Mutating a nanobody against a putative quinol monooxygenase

The target was a putative quinol monooxygenase from Ectobacillus.

Target sequence: MIIIHATLTIDATKEALFLQEITPLLEASRAEEGNISYTLTKNAQKENEFIMVEVWKDLRAVSAHNTSTHFTAFSENARDFVIAPIELKMYEASTLK

Starting nanobody, numbered sequentially along the chain: QVQLVESGGGLVQVGGSLRLSCVVSGSYFRFSNIGWYRQAPGKRREMVADILSDDIIRYAGSVKGRFTISRDNAKKTSYLQMNNVKPEDTGVYYCRLTNWAAYWGQGTQVTVSS

Modelled complex:
């Protein structure tokens, strides 16, 4: 199981457009076979900071996502919304029972 | 702060070989897609080769069997080995890193002479 945290620091003047543009990405990503979850979160303690919390079955699922039309369409435009480099953290994990 | 720096371009004779390098800093490398694109004068930028996050390698039909893409995860470097080059291989070669965003290098010129 692969966990990804993508931290996006969004231009405050473009937050509404960002939320509009990312909605198709959320819907299409959750429909991918290898997706376990795909959740956009907002940091309650830091303005303009969003974290995409992604859980994938395996690295093959991540690769399929990274090459998908919905993800590549958004990633080409992502620089229009952010005011800092996108920070990525990736983990290999298993659910504790 | 993500940087991609291409090197290794230059003049090469038809049928010759050239090796391009792309050094990446400021981003995850091993689990990102890394690829090479080229642009000839007056043409659109086209995909040449890429390595996906699960190590699947893809080539454009025009270069398959002649070019080899590889990466060194410890050095955060991708290589494009160009063998048996043709005049149509002339152009600016760009590396591209894709994870949550797409990043491009500045490009390196390759010129194939007869």
């Amino acid at each position: 199981m692969i966990i990804i945290h993508a931290t996006l620091t969004i231009d405050a003047t473009k937050e509404a457009l960002f939320l509009q543009e990312i909605t198709p990405l959320l819907e299409a990503s959750r429909a991918e076979e290898g997706n376990i979850s795909y959740t956009l979160t907002k940091n309650a303690q830091k303005e303009n900071e969003f974290i995409m919390v992604e859980v994938w079955k395996d690295l093959r699922a991540v690769s399929a996502h990274n090459t998908s039309t919905h993800f590549t369409a958004f990633s080409e435009n992502a620089r229009d919304f952010v005011i800092a480099p996108i920070e990525l953290k990736m983990y290999e994990a298993s659910t504790l029972k | 702060q993500v940087q991609l720096v291409e090197s290794g371009g230059g003049l090469v004779q038809v049928g010759g070989s050239l090796r391009l390098s792309c050094v990446v800093s400021g981003s995850y490398f091993r689990f990102s897609n890394i690829g090479w694109y080229r642009q000839a004068p007056g043409k659109r930028r086209e995909m040449v080769a890429d390595i996906l996050s699960d190590d699947i390698i893809r080539y454009a039909g025009s270069v398959k069997g002649r070019f080899t893409i590889s990466r060194d995860n410890a050095k955060k470097t991708s290589y494009l080995q160009m063998n048996n080059v043709k005049p149509e291989d002339t152009g600016v070669y760009y590396c591209r890193l894709t994870n949550w965003a797409a990043y491009w290098g500045q490009g390196t010129q390759v010129t194939v002479s007869s």

All structures and all changes in binding were computed predictions, and none was checked by experiment.

Candidate 1. S53I + D54A replaced two polar residues in the nanobody's CDR2 with nonpolar ones. The starting design had no reliable placement on the target, so their original contacts were unknown. Predicted binding stayed about the same, and the start remained the working design. The candidate's placement was also uncertain, leaving no contacts to interpret.

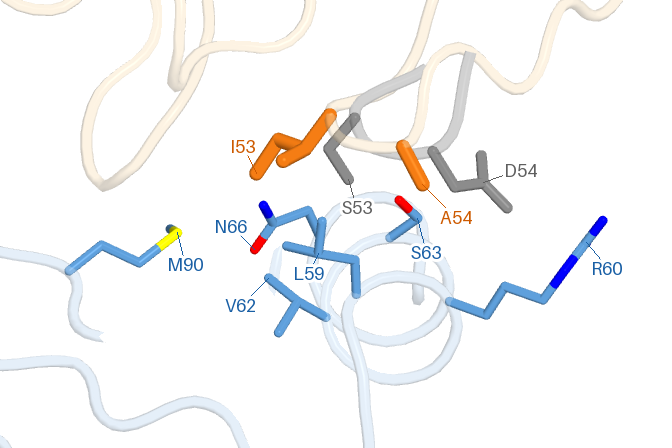
S53I + D54A near target L59, R60, V62, S63, N66 and M90, with old side chains in gray, new ones in orange and target residues in blue. The close-ups each come from a single predicted structure, whose polar contacts are dashed; the text counts only contacts that most of the models share.

Candidate 2. I56V + T98L shortened a CDR2 side chain and put a larger, nonpolar one in CDR3, again with the original contacts unknown. The result was a predicted gain, and this became the working design. The nanobody now had a defined placement, in which V56 made no consistent contact and L98 only grazed target N66, T72 and S75. Such light contacts did not explain the gain, and neither mutation could be credited alone.

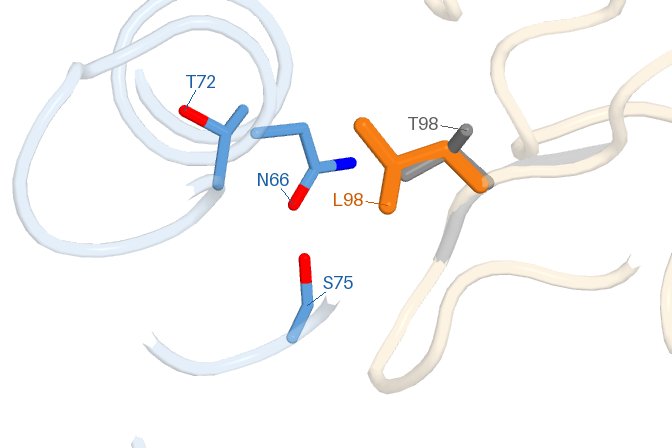
T98L beside target N66, T72 and S75.

Candidate 3. F31N + D54N changed two interface residues. F31 in CDR1 had rested against target L59 and M90, while D54 in CDR2 had formed a salt bridge with target R60 and a hydrogen bond with target S63. The pair brought a large predicted loss and was dropped. The complex could no longer be modelled reliably. A small amide probably suited the nonpolar patch less well than a phenyl ring, although the effect of removing the charge at position 54 could not be separated.

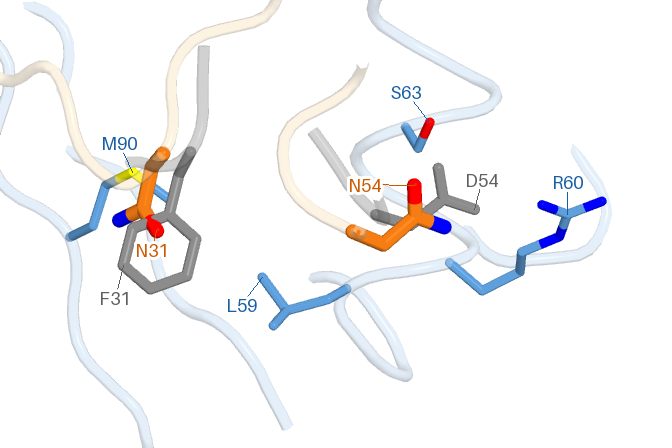
F31N + D54N laid onto the earlier design's pose, with target L59, R60, S63 and M90.

Candidate 4. L52I + R96F altered a CDR2 leucine that lay against target T67 and a CDR3 arginine that formed a salt bridge with target E76. By the model, this candidate was less likely to bind, and it was set aside. Its placement was uncertain. Phenylalanine cannot pair with a carboxylate, which offered one explanation, but the different branching of isoleucine may also have mattered.

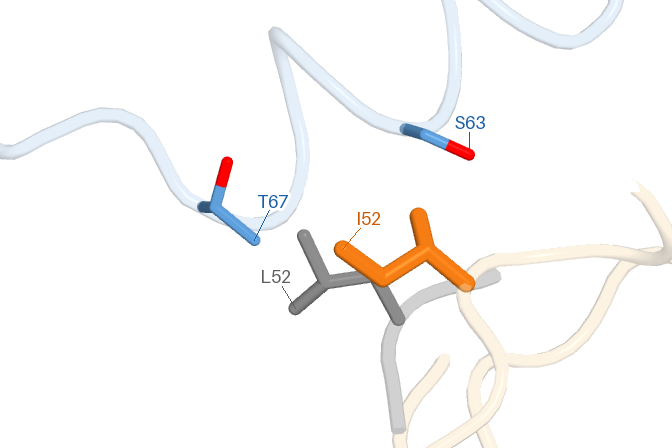
L52I beside target S63 and T67.

Candidate 5. W100P + A101V changed adjacent CDR3 residues. W100 had nestled among target A6, L8, L25, M52, F71, F74, I86 and L88 and hydrogen-bonded to target E54, while A101 had brushed target S75, A78 and I86. The mutations were expected to hurt binding severely and were not kept. No dependable binding mode emerged. Proline probably left the hydrophobic pocket largely empty and may have distorted the loop, with valine's contribution unknown.

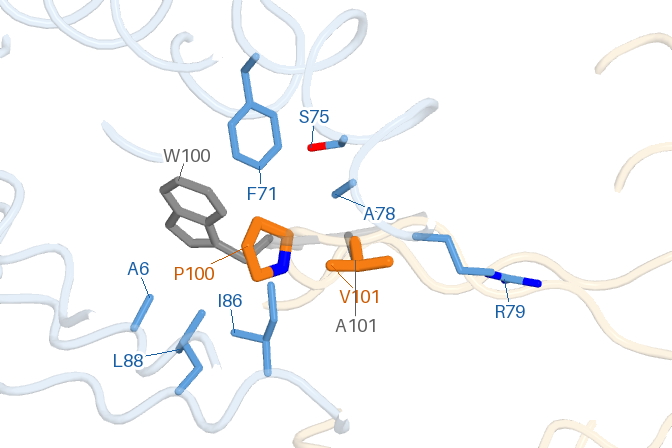
W100P + A101V among target A6, F71, S75, A78, R79, I86 and L88.

Candidate 6. Y28G + L52R removed a CDR1 ring that had leaned on target L88 and K89 and put a positive charge in place of the CDR2 leucine touching target T67. A predicted loss followed, so the working design stood. The new contacts could not be assigned. Glycine may have loosened CDR1, or the long arginine may have fitted poorly against the target helix.

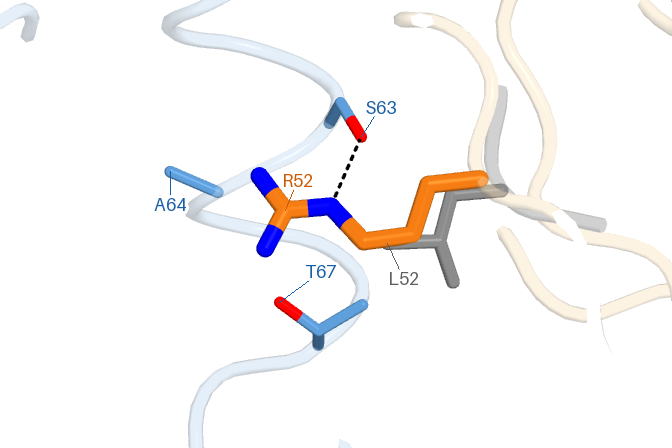
L52R beside target S63, A64 and T67.

Candidate 7. Y103F removed the hydroxyl from a CDR3 tyrosine that made only glancing contact with target I86. The model made this candidate less likely to bind, and it was discarded. It had no well-defined position on the target. The single mutation suggested a role for the hydroxyl, but the tyrosine's contacts did not reveal one.

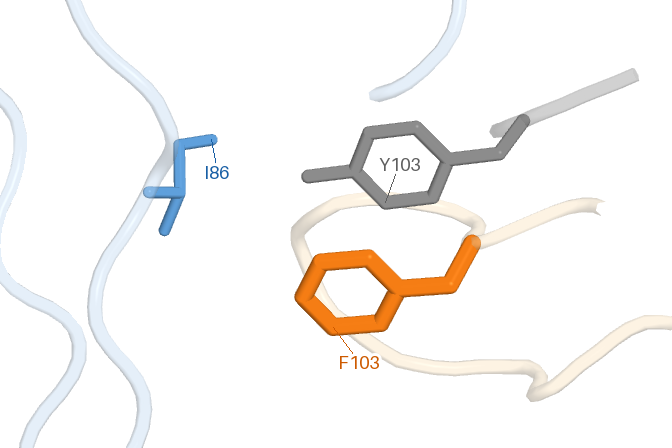
Y103F beside target I86.

Candidate 8. D54Q + N99I neutralized the CDR2 aspartate that engaged target R60 and S63 and replaced a CDR3 asparagine lying against target L88. Together they were expected to hurt, and neither was carried forward. No trustworthy complex was obtained. Although isoleucine is a natural partner for leucine, its branching near the backbone may have disturbed the loop next to binder W100. The change at position 54 could equally have contributed.

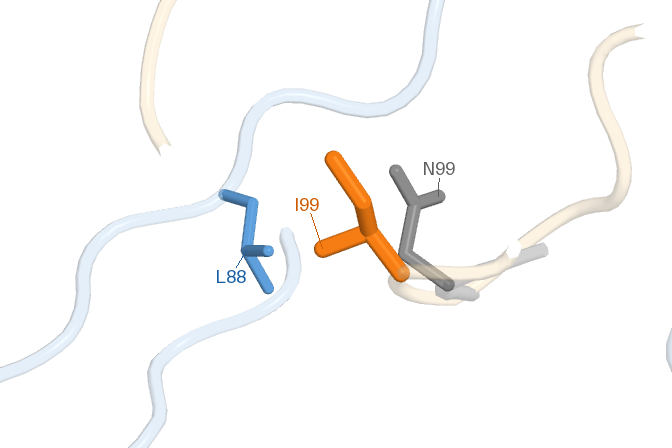
N99I beside target L88.

Candidate 9. Y28I + W100T exchanged two aromatic residues for smaller, branched ones. Y28 in CDR1 had touched target L88 and K89, and W100 in CDR3 had filled the hydrophobic pocket. The predicted loss was large, and the candidate was rejected. Its placement was unresolved. Both replacements of W100 had now fared very poorly, suggesting that the pocket needed a bulky nonpolar group, although each had come with a second mutation.

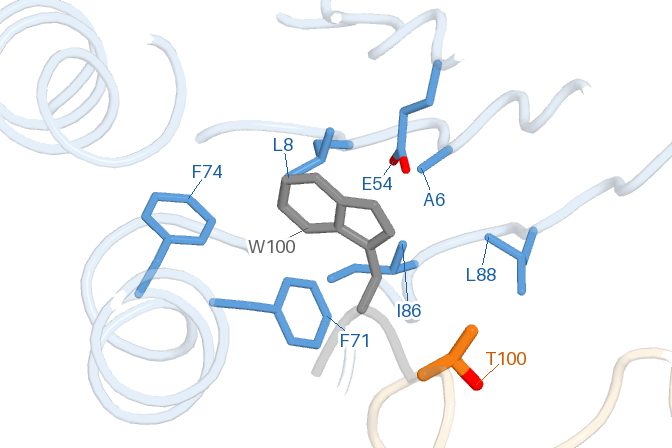
W100T among target A6, L8, E54, F71, F74, I86 and L88.

Candidate 10. Y28M + A101Q replaced the CDR1 tyrosine on target L88 and K89 and lengthened the CDR3 alanine that skimmed target S75, A78 and I86. Predicted binding was essentially unchanged, and the working design was retained. M28 lay against target L88 and M90, while Q101 touched target I86 and hydrogen-bonded to its backbone. Flexible methionine may have stood in for the ring, or the new hydrogen bond may have offset a cost.

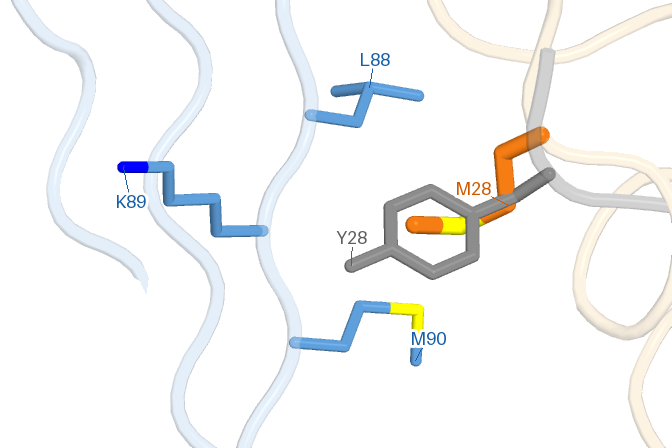
Y28M beside target L88, K89 and M90.

Candidate 11. R96Y changed only the CDR3 arginine that paired with target E76. It gave a predicted loss and was not adopted. The model could not settle on a placement. Tyrosine can donate a hydrogen bond but lacks a positive charge, so this result, together with candidate 4, pointed to the value of the salt bridge.

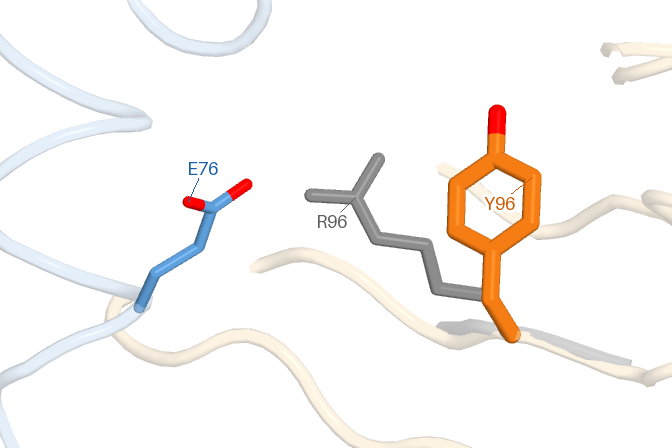
R96Y beside target E76.

Candidate 12. Y28L + S53H altered the CDR1 contact with target L88 and K89 and a CDR2 serine that hydrogen-bonded to the backbone of target S63. The candidate was less likely to bind, by the model, and was left behind. Its contacts were uncertain. Histidine may have been too large for a site so near the target backbone, though leucine at position 28 could have shared the cost.

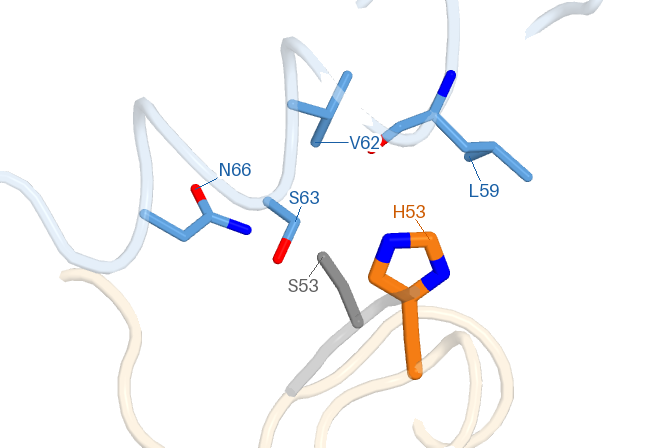
S53H laid onto the earlier design's pose, with target L59, V62, S63 and N66.

Candidate 13. D54E + R58N lengthened the CDR2 acid that bonded to target R60 and S63 and removed a CDR2 arginine with no lasting target contact. The predicted gain was large, and this became the working design. E54 made no consistent contact, and N58 only grazed target S63. Elsewhere, binder N33 gained hydrogen bonds to target S63 and N66, while binder W100 lost contact with target L88. The salt bridge from position 54 was evidently dispensable here. The pair may have let the nanobody settle differently against the helix, but their separate effects were unknown.

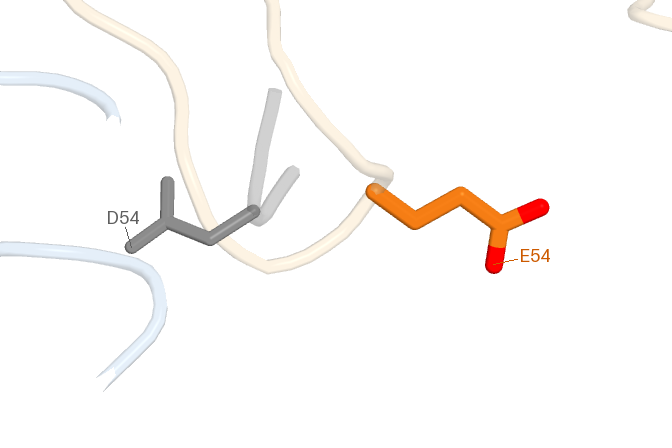
D54E with the old binder laid onto the new pose and no target residue close enough to be drawn.

Candidate 14. D55T + Y103P changed a CDR2 aspartate whose backbone hydrogen-bonded to target R60 and the CDR3 tyrosine, which now rested on target R79. The pair was expected to hurt greatly and was dropped. No reliable placement remained. Proline removed the aromatic ring and restricted the backbone, a plausible cause given the sensitivity seen in candidate 7, but threonine might also have reshaped CDR2.

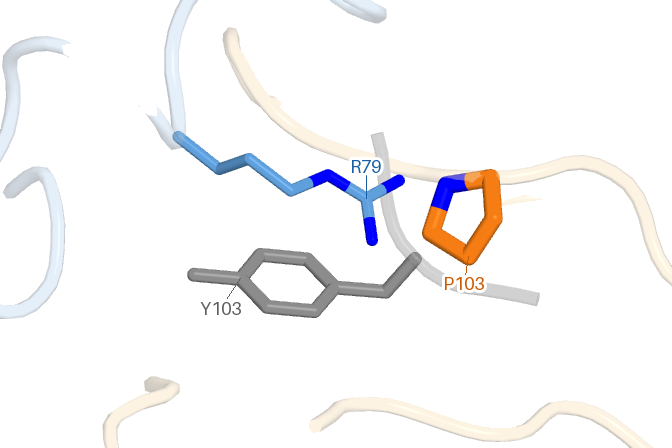
Y103P beside target R79.

Candidate 15. F31Y added a hydroxyl to the CDR1 ring that now lay against target L88 and M90. The model indicated little change in binding, so F31 stayed. Tyrosine kept both contacts, suggesting that the ring supplied the useful surface and the hydroxyl added little.

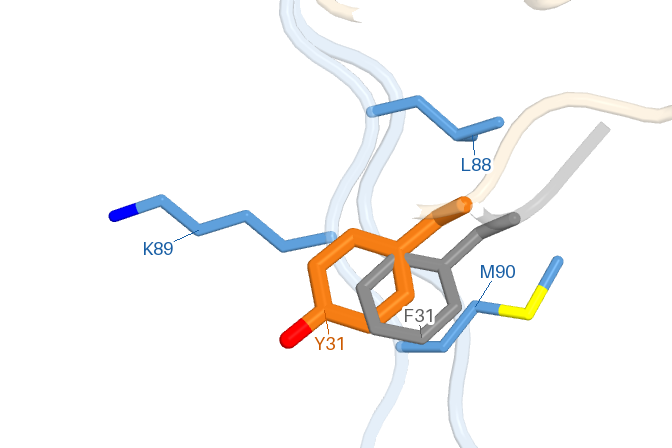
F31Y beside target L88, K89 and M90.

Candidate 16. N33Q lengthened a CDR1 amide that hydrogen-bonded to target S63 and N66 and lay against both, as well as target T67. It was expected to help and entered the working design. Q33 kept both hydrogen bonds but packed only against target S63. Binder N58 gained a hydrogen bond to that same serine, binder F31 reached target K89, and framework V2 met target P85, while binder Y28 left target L88. The longer side chain probably preserved the polar links while allowing a favorable shift across the interface.

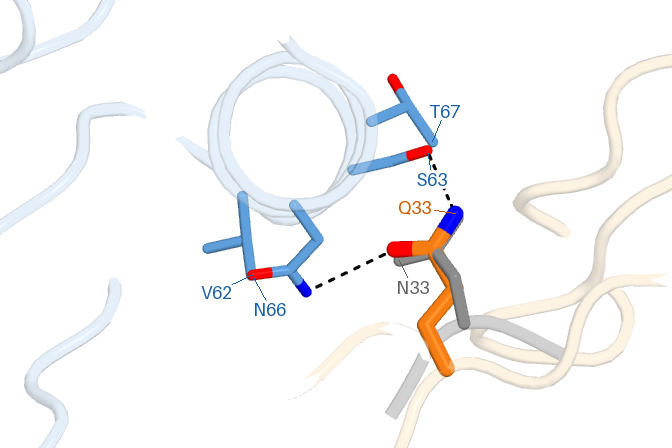
N33Q beside target V62, S63, N66 and T67.

Candidate 17. S27M enlarged a CDR1 residue that had no persistent contact with the target. Predicted binding was about the same, and the mutation was not kept. Methionine found no steady partner either, probably because this position lay outside the interface.

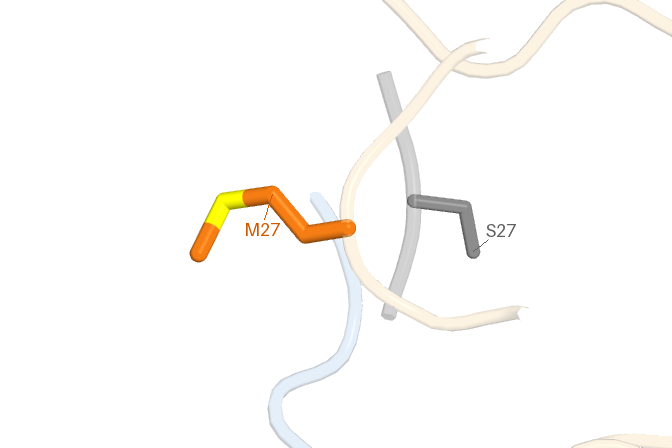
S27M, with no target residue close enough to be drawn.

The best design overall was candidate 16, carrying N33Q + D54E + I56V + R58N + T98L. By the model it was far more likely to bind than the start, and its interface was predicted with confidence.

Final sequence: QVQLVESGGGLVQVGGSLRLSCVVSGSYFRFSQIGWYRQAPGKRREMVADILSEDVINYAGSVKGRFTISRDNAKKTSYLQMNNVKPEDTGVYYCRLLNWAAYWGQGTQVTVSS

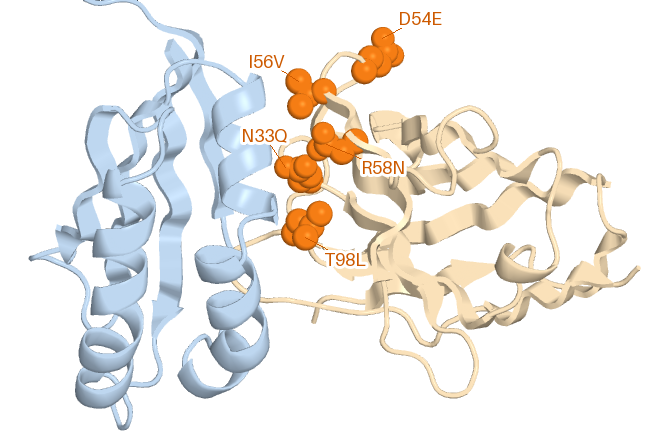
The final complex, with the target in pale blue, the binder in pale orange and the side chains that differ from the start as orange spheres.

The predictions favored a large hydrophobic anchor in CDR3. In the final complex, binder W100 sat among target A6, L8, I22, L25, Y38, M52, F71, F74 and I86. They also favored a positive charge at binder position 96, where arginine paired with target E76 and hydrogen-bonded to target T72 and S75, and tyrosine at binder position 103, against target R79. The backbone of binder A102 and framework W104 added hydrogen bonds along the same stretch of helix, though neither residue was varied.

Along the target strand from E87 to M90, the model accepted sizeable, mostly nonpolar CDR1 side chains: phenylalanine or tyrosine at 31, and tyrosine at 28, or methionine there when accompanied by A101Q. Around target S63 and N66 it preferred neutral amides, binder Q33 and N58, with binder L52 and V56 packing nearby on target L59. N58 and V56 were each introduced with a partner mutation, so their individual value remained uncertain.

The predictions argued against replacing binder R96 with an aromatic residue or removing the hydroxyl of binder Y103. On the less direct evidence of paired mutations, they also disfavored shrinking the anchor at 100, placing proline at 100 or 103, putting a small polar residue at 31, and enlarging the serine at 53.